# Substitutions in a nanobody designed against Cas2

The target was the CRISPR-associated endoribonuclease Cas2 from Actinomycetes. The modelled binding site comprised parts of several strands, the adjoining loops and one face of a helix.

Target sequence: MADDPMWLVVMFDLPVVTKAQRRAATQYRNRLLDCGFSMVQFSVYARYRPTGGTDVPVMNAVTRGIPAGGKVRVMTVTDKQWSSMMRFSNNKEETEPETPEQLTIF

Starting binder, a nanobody (VHH) of 116 residues: QLQLVESGGGLVQAGGSLRLSCTASGSAEGMGWFRQGPGKEREFVAYIGYLGFITYYADSVKGRFTISRDNAKNTLYLQMNSLKSEDTAVYYCAARADITSDDDVWGKGTRVTVSS

The predicted pose of the binder on its target:
């Protein structure tokens, strides 16, 4: 269980009303990207961990410096669960599985 | 380019209700409502995050206004109840398209007039 490949999934809402709030939100998201997260969809980011278990520096990056007024939810799933995820877009199920390489932004 | 179109404004008697809508041409992350009364600066009204985990309201509208969104329709709503003459303003929808943009996207506004 702890040895299986895992995905760390982070879901958040951040305030972006003021200029300062927007800067803080951008900085938080950039920290996630710098730690190896990729955007799955708006407000949902995921990071692959091939050797399971808890990565304390990554969890610190996720949980520290949450902008004031923001709310963050974190879950882990196994790579088997991730690979079995159903994906849909506008009345059609997508058939290609996502891999870490497919989440990289060009 | 993300575009926002407000609707639902009009004339209403004090104590009445109105529901504003804002349709976005695509997905937007945080969305909110602002308003500008005659001769006044634009002021914040309400904000909602993409996942709906957070909402914020200006003190002047708390308990009377409710913000919501339907991401499947790219539509933001503002339910305005117990309207007062002080709520008379042009109401603007605003959104931030993504984290790489420093600019907000604004609609052209919809006018709300509350008569006594």
């Amino acid at each position: 269980m702890a040895d299986d490949p895992m995905w760390l999934v982070v879901m958040f809402d951040l305030p972006v009303v003021t200029k300062a709030q927007r800067r803080a939100a951008t900085q938080y998201r950039n920290r996630l990207l710098d730690c190896g997260f990729s955007m799955v969809q708006f407000s949902v980011y995921a990071r692959y961990r091939p050797t399971g278990g808890t990565d304390v520096p990554v969890m610190n990056a996720v949980t520290r410096g949450i902008p004031a007024g923001g709310k963050v939810r974190v879950m882990t799933v196994t790579d088997k669960q991730w690979s079995s995820m159903m994906r849909f877009s506008n009345n059609k199920e997508e058939t290609e599985p996502e891999t870490p390489e497919q989440l990289t932004i060009f | 380019q993300l575009q926002l179109v407000e609707s639902g404004g009009g004339l209403v008697q004090a104590g009445g209700s109105l529901r504003l809508s804002c349709t976005a041409s695509g997905s937007a992350e945080g969305m909110g409502w602002f308003r500008q009364g005659p001769g006044k600066e634009r002021e914040f009204v309400a904000y909602i995050g993409y996942l709906g985990f957070i909402t914020y309201y200006a003190d002047s509208v708390k308990g009377r206004f409710t913000i919501s969104r339907d991401n499947a329709k790219n539509t933001l709503y503002l339910q305005m109840n117990s309207l007062k003459s002080e709520d008379t303003a042009v109401y603007y929808c605003a959104a931030r398209a993504d984290i790489t943009s420093d600019d907000d996207v604004w609609g052209k506004g919809t006018r709300v007039t509350v008569s006594s």

Residues are numbered sequentially along each chain, not by an antibody scheme. All structures and effects on binding were computed rather than measured, and are best read as plausible estimates. Each design was made from, and compared with, the best one up to that point, called the parent.

## Leu51Phe

Once Leu51Phe was introduced, the nanobody was predicted to bind neither more nor less tightly. Leu51 had rested against target Met11, Phe12, Asp13 and Ser43, with a backbone hydrogen bond to Asp13. Phenylalanine kept that bond and exchanged the Phe12 contact for one with target Val44. The site appeared to accept a larger hydrophobic side chain, but the parent was retained.

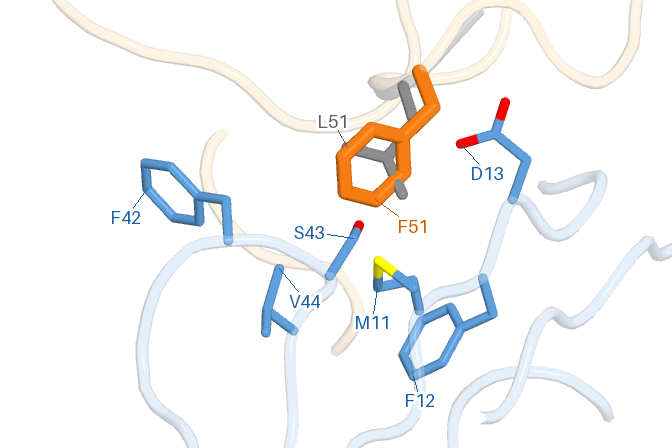
Leu51Phe beside target Met11, Phe12, Asp13, Ser43 and Val44, with the old side chain gray, the new one orange and target residues blue. Here and below, any dashes link polar atoms that lie close in one sampled model; the text follows the consensus of the predictions, so the two can differ.

## Leu51Thr

For Leu51Thr, the predicted consequence was a large loss of binding. The variant could not be placed reliably on the target. Threonine is shorter and more polar than leucine, and probably could not fill the space beside target Met11 and Phe12.

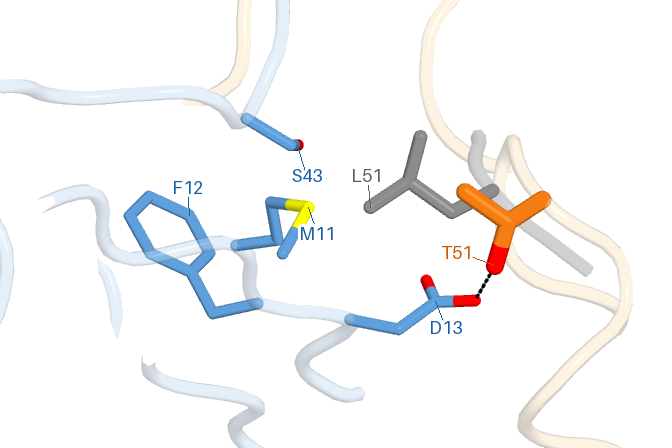
Leu51Thr with target Met11, Phe12, Asp13 and Ser43.

## Phe53Glu

The Phe53Glu variant looked, in the prediction, like a far worse binder than the parent. Phe53 had lain against target Met11, Phe12, Asp13, Lys71 and Arg73, with a backbone hydrogen bond to Asp13. Glutamate gave no dependable complex. Although it might have paired with the two basic residues, their long side chains may serve better as a packing surface for a ring.

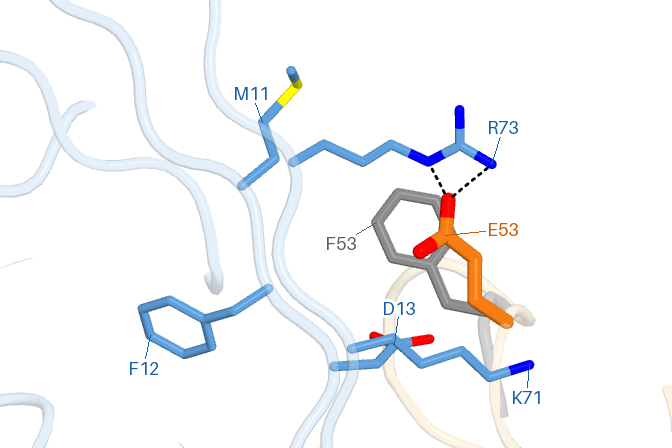
Phe53Glu with target Met11, Phe12, Asp13, Lys71 and Arg73.

## Phe53Asn

The computed interface for Phe53Asn was far poorer than the parent's, and the binder's position was again uncertain. A neutral polar side chain thus fared like the acidic one, suggesting that the main cost was loss of the large aromatic surface.

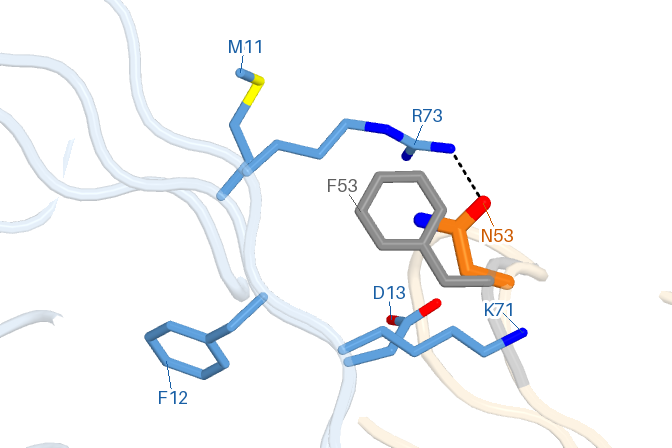
Phe53Asn among target Met11, Phe12, Asp13, Lys71 and Arg73.

## Asp104Tyr

Compared with the parent, Asp104Tyr produced about equivalent predicted binding. A salt bridge to target Arg22 gave way to a hydrogen bond to the backbone of target Val16. Binder Asp102 gained a backbone hydrogen bond to Arg22, while binder Arg96 traded one like-charged target neighbour, Arg22, for another, Arg29. These changes may have cancelled out, and Asp104 was kept.

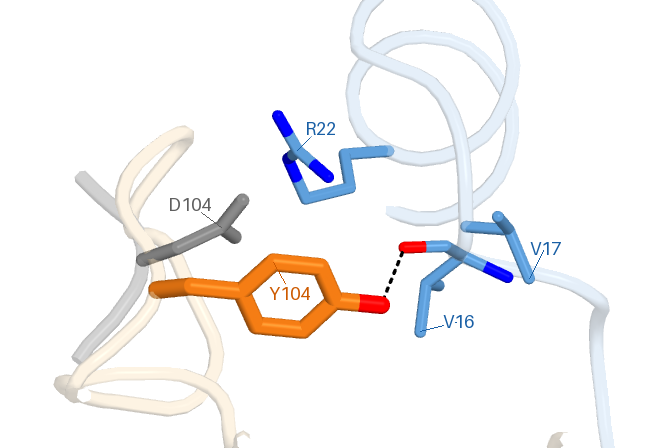
Asp104Tyr with target Val16, Val17 and Arg22.

## Gly52Lys

With Gly52Lys in place, modelled binding became neither tighter nor weaker. Both residues made a backbone hydrogen bond to target Asp13, and lysine added no salt bridge despite the nearby acid. The position seemed to act through its main chain, and glycine stayed.

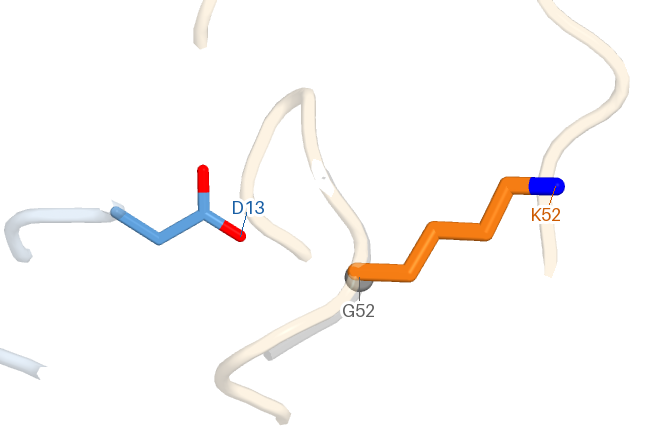
Gly52Lys beside target Asp13.

## Ala97Arg

The computed effect of Ala97Arg on complex formation was a gain. Arginine, like alanine, only grazed target Phe42, and binder Ile99 lost its contact with target Arg29. The contacts therefore did not explain the improvement. This design became the parent.

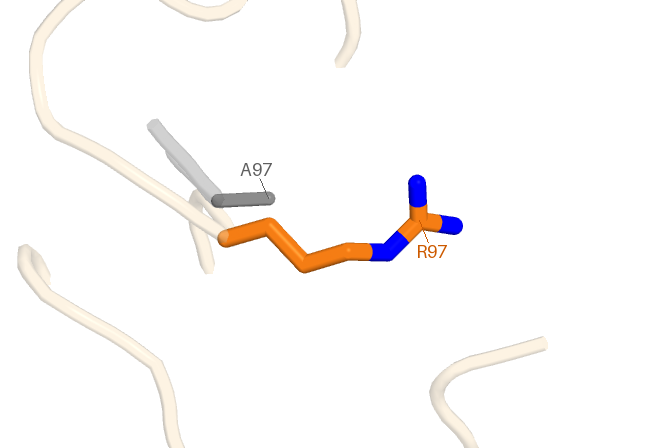
Ala97Arg, with no target residue near enough to be drawn.

## Ile54Lys

The Ile54Lys variant was predicted to be a much worse binder than the parent. Ile54 had nestled against target Asp13, Leu14, Pro15 and Lys71, whereas lysine yielded no trustworthy binding arrangement. It probably disrupted nonpolar packing while bringing a positive charge close to that of Lys71.

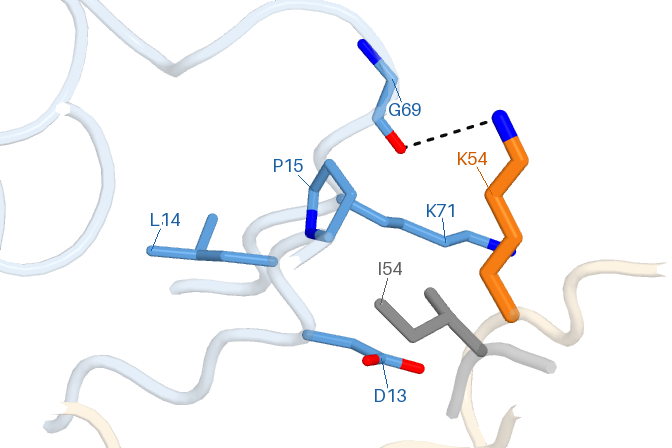
Ile54Lys with target Asp13, Leu14, Pro15, Gly69 and Lys71.

## Glu29Leu

The modelled interface for Glu29Leu fell far short of the parent's. In the parent, Glu29 touched target Phe42 and hydrogen-bonded to both the backbone and side chain of target Ser43. Leucine kept only the Phe42 contact, and binder Ile99 exchanged target Val16 for Arg29. The missing hydrogen bonds, which a hydrocarbon side chain cannot supply, were the likely cause.

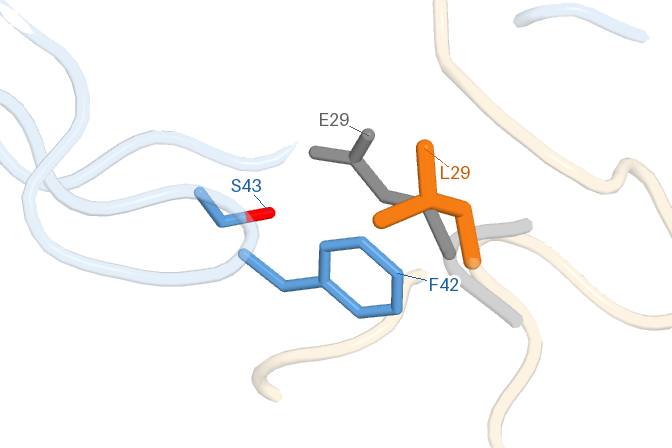
Glu29Leu with target Phe42 and Ser43.

## Leu51Lys

Relative to the parent, Leu51Lys produced much looser predicted binding, and no convincing complex emerged. Lysine is long enough to replace leucine, but its charged tip was presumably costly to bury beside target Met11 and Phe12.

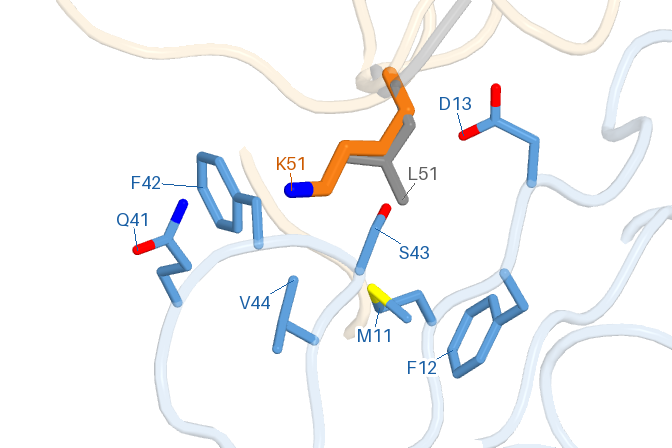
Leu51Lys laid onto the parent's pose, near target Met11, Phe12, Asp13, Ser43 and Val44.

## Glu29Thr

Once Glu29Thr was introduced, the nanobody became a far weaker binder in the prediction. Threonine preserved the contact with target Phe42 but neither hydrogen bond to target Ser43. Polarity alone was apparently insufficient, and glutamate's reach or its carboxylate seemed necessary.

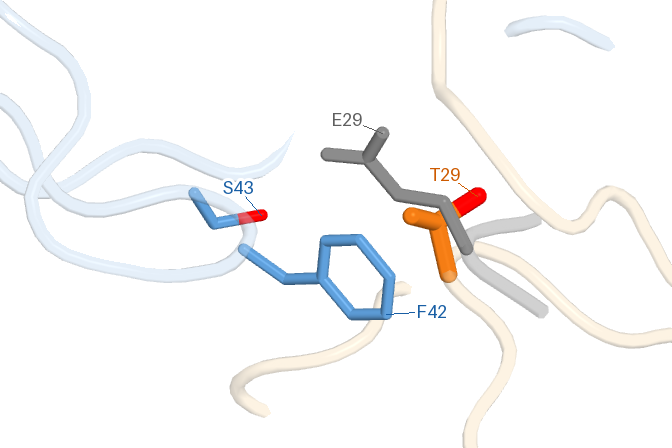
Glu29Thr beside target Phe42 and Ser43.

## Ser27Phe

For Ser27Phe, the expected result was a loss of affinity. Serine already lay against target Phe42, and phenylalanine touched the same residue without finding new partners. Pairing two aromatic rings can be favorable, and the contacts did not reveal why this design fared worse.

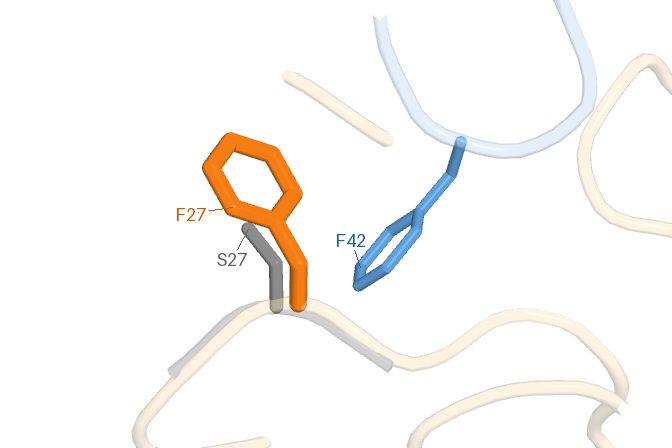
Ser27Phe beside target Phe42.

## Leu51Ser

As modelled, the Leu51Ser variant looked like a much poorer binder than the parent, with no well-defined position on the target. The small, polar serine probably forfeited leucine's packing around target Met11 and Phe12. Together with threonine, lysine and phenylalanine, it pointed to a need for hydrophobic bulk here.

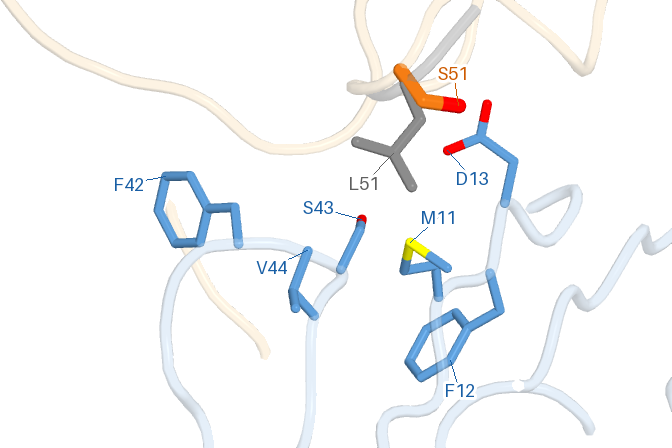
Leu51Ser laid onto the parent's pose, near target Met11, Phe12, Asp13, Ser43 and Val44.

## Leu51Phe and Phe53Trp

The predicted interface for Leu51Phe combined with Phe53Trp was better than the parent's. Phe51 kept all of leucine's contacts and added target Val44. Trp53 kept those of phenylalanine and added a backbone hydrogen bond to target Lys71. Elsewhere, binder Ile54 gained a backbone hydrogen bond to target Asp13, and binder Glu29 and Ile99 gained packing against target Ser43 and Arg29, respectively. Binder Tyr56 stopped packing against target Gly69.

The larger rings may have fitted the target's strands more closely. Leu51Phe alone had been neutral, but in an earlier parent, and Phe53Trp was never tried alone, so the gain could be assigned only to the pair. Both were carried forward alongside Arg97.

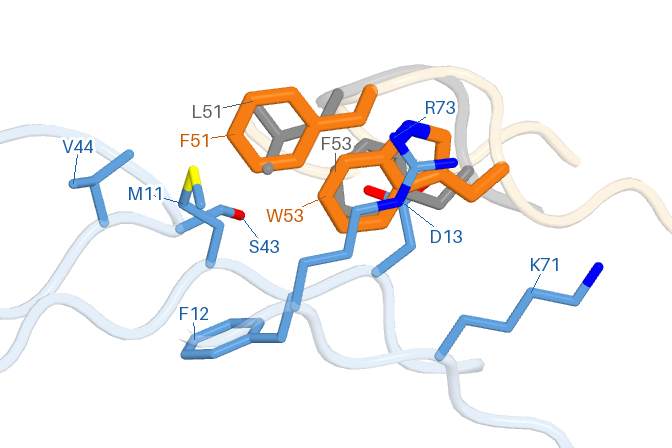
Leu51Phe and Phe53Trp with target Met11, Phe12, Asp13, Ser43, Val44, Lys71 and Arg73.

## Tyr47His

Against the parent, Tyr47His produced looser computed binding. Tyr47 had hydrogen-bonded to the backbone of target Leu14 and covered target Pro15, Val16 and Val17. Histidine reached only Val17. The binder shifted, losing the packing of its Glu29 against target Ser43 and the hydrogen bond from its Tyr56 to the backbone of target Gly69. The smaller ring, lacking tyrosine's hydroxyl, probably could not span this target loop.

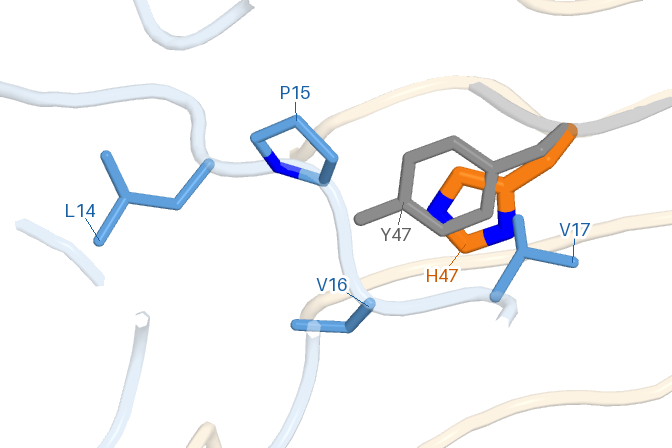
Tyr47His with target Leu14, Pro15, Val16 and Val17.

## Gly30Phe

With Gly30Phe introduced, the nanobody was predicted to bind more tightly. Glycine had made no consistent contact, whereas phenylalanine settled against target Val16. The binder also moved: its Ile99 left Val16 and took over from its Thr100 against target Thr26, and its Glu29 lost packing against target Ser43. Covering the nonpolar valine with a ring plausibly helped, although the rearrangement may also have contributed. This design became the parent.

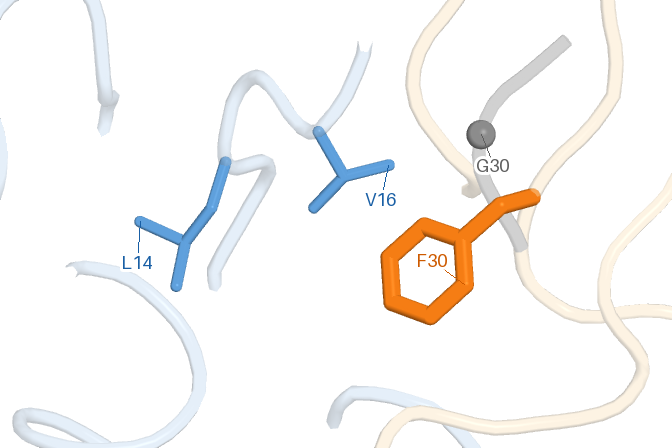
Gly30Phe with target Leu14 and Val16.

## Thr100Val

Thr100Val made no appreciable difference to predicted complex formation. Threonine had only brushed target Arg29, and the similarly sized valine packed against it. A small nonpolar contact with a flexible, charged side chain may have been worth little, and the substitution was not kept.

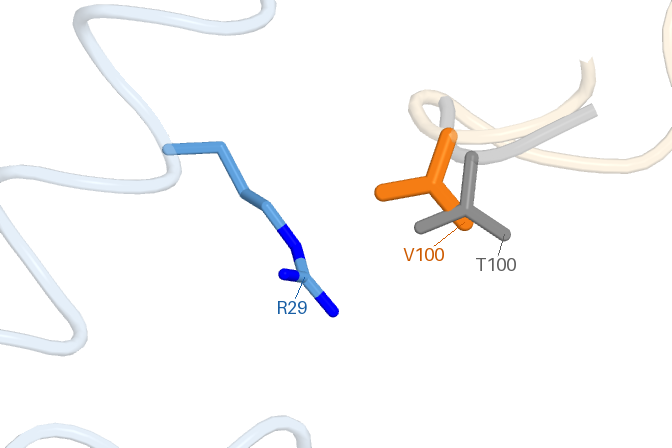
Thr100Val beside target Arg29.

## The resulting design

The best design carried Gly30Phe, Leu51Phe, Phe53Trp and Ala97Arg. It was predicted to bind far better than the starting nanobody, and its interface was modelled with confidence.

Final sequence: QLQLVESGGGLVQAGGSLRLSCTASGSAEFMGWFRQGPGKEREFVAYIGYFGWITYYADSVKGRFTISRDNAKNTLYLQMNSLKSEDTAVYYCAARRDITSDDDVWGKGTRVTVSS

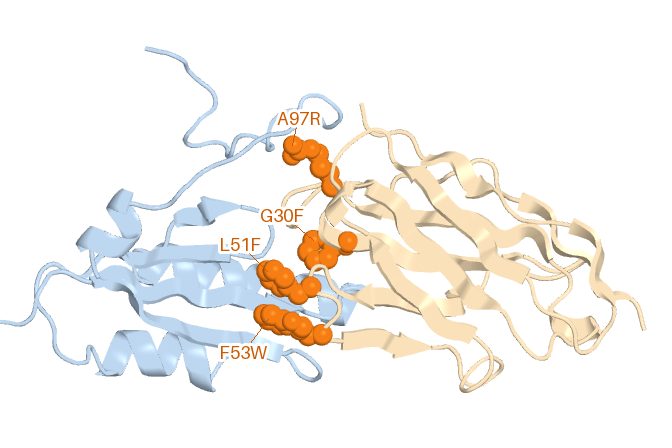
The whole final complex, with the target pale blue, the binder pale orange and the side chains that differ from the start as orange spheres.

## What the predictions favored

The core of the interface was binder residues 50 to 54, which made backbone hydrogen bonds to target Asp13. Here the predictions favored leucine or phenylalanine at 51, an aromatic ring at 53 and the nonpolar isoleucine at 54, with Phe51 and Trp53 the best pairing tried. Position 52 tolerated lysine.

Around this core, they favored binder Glu29 for hydrogen bonds to target Ser43, binder Tyr47 along the target loop from Leu14 to Val17, and binder Phe30 against target Val16. Arginine was preferred at binder position 97 for reasons that remained unclear, while the substitutions at 100 and 104, near the target helix, changed little.

In the binder, the predictions argued against phenylalanine at 27 and histidine at 47. Above all, they argued against giving up the hydrogen bonds of Glu29 or placing polar or charged side chains at 51, 53 or 54.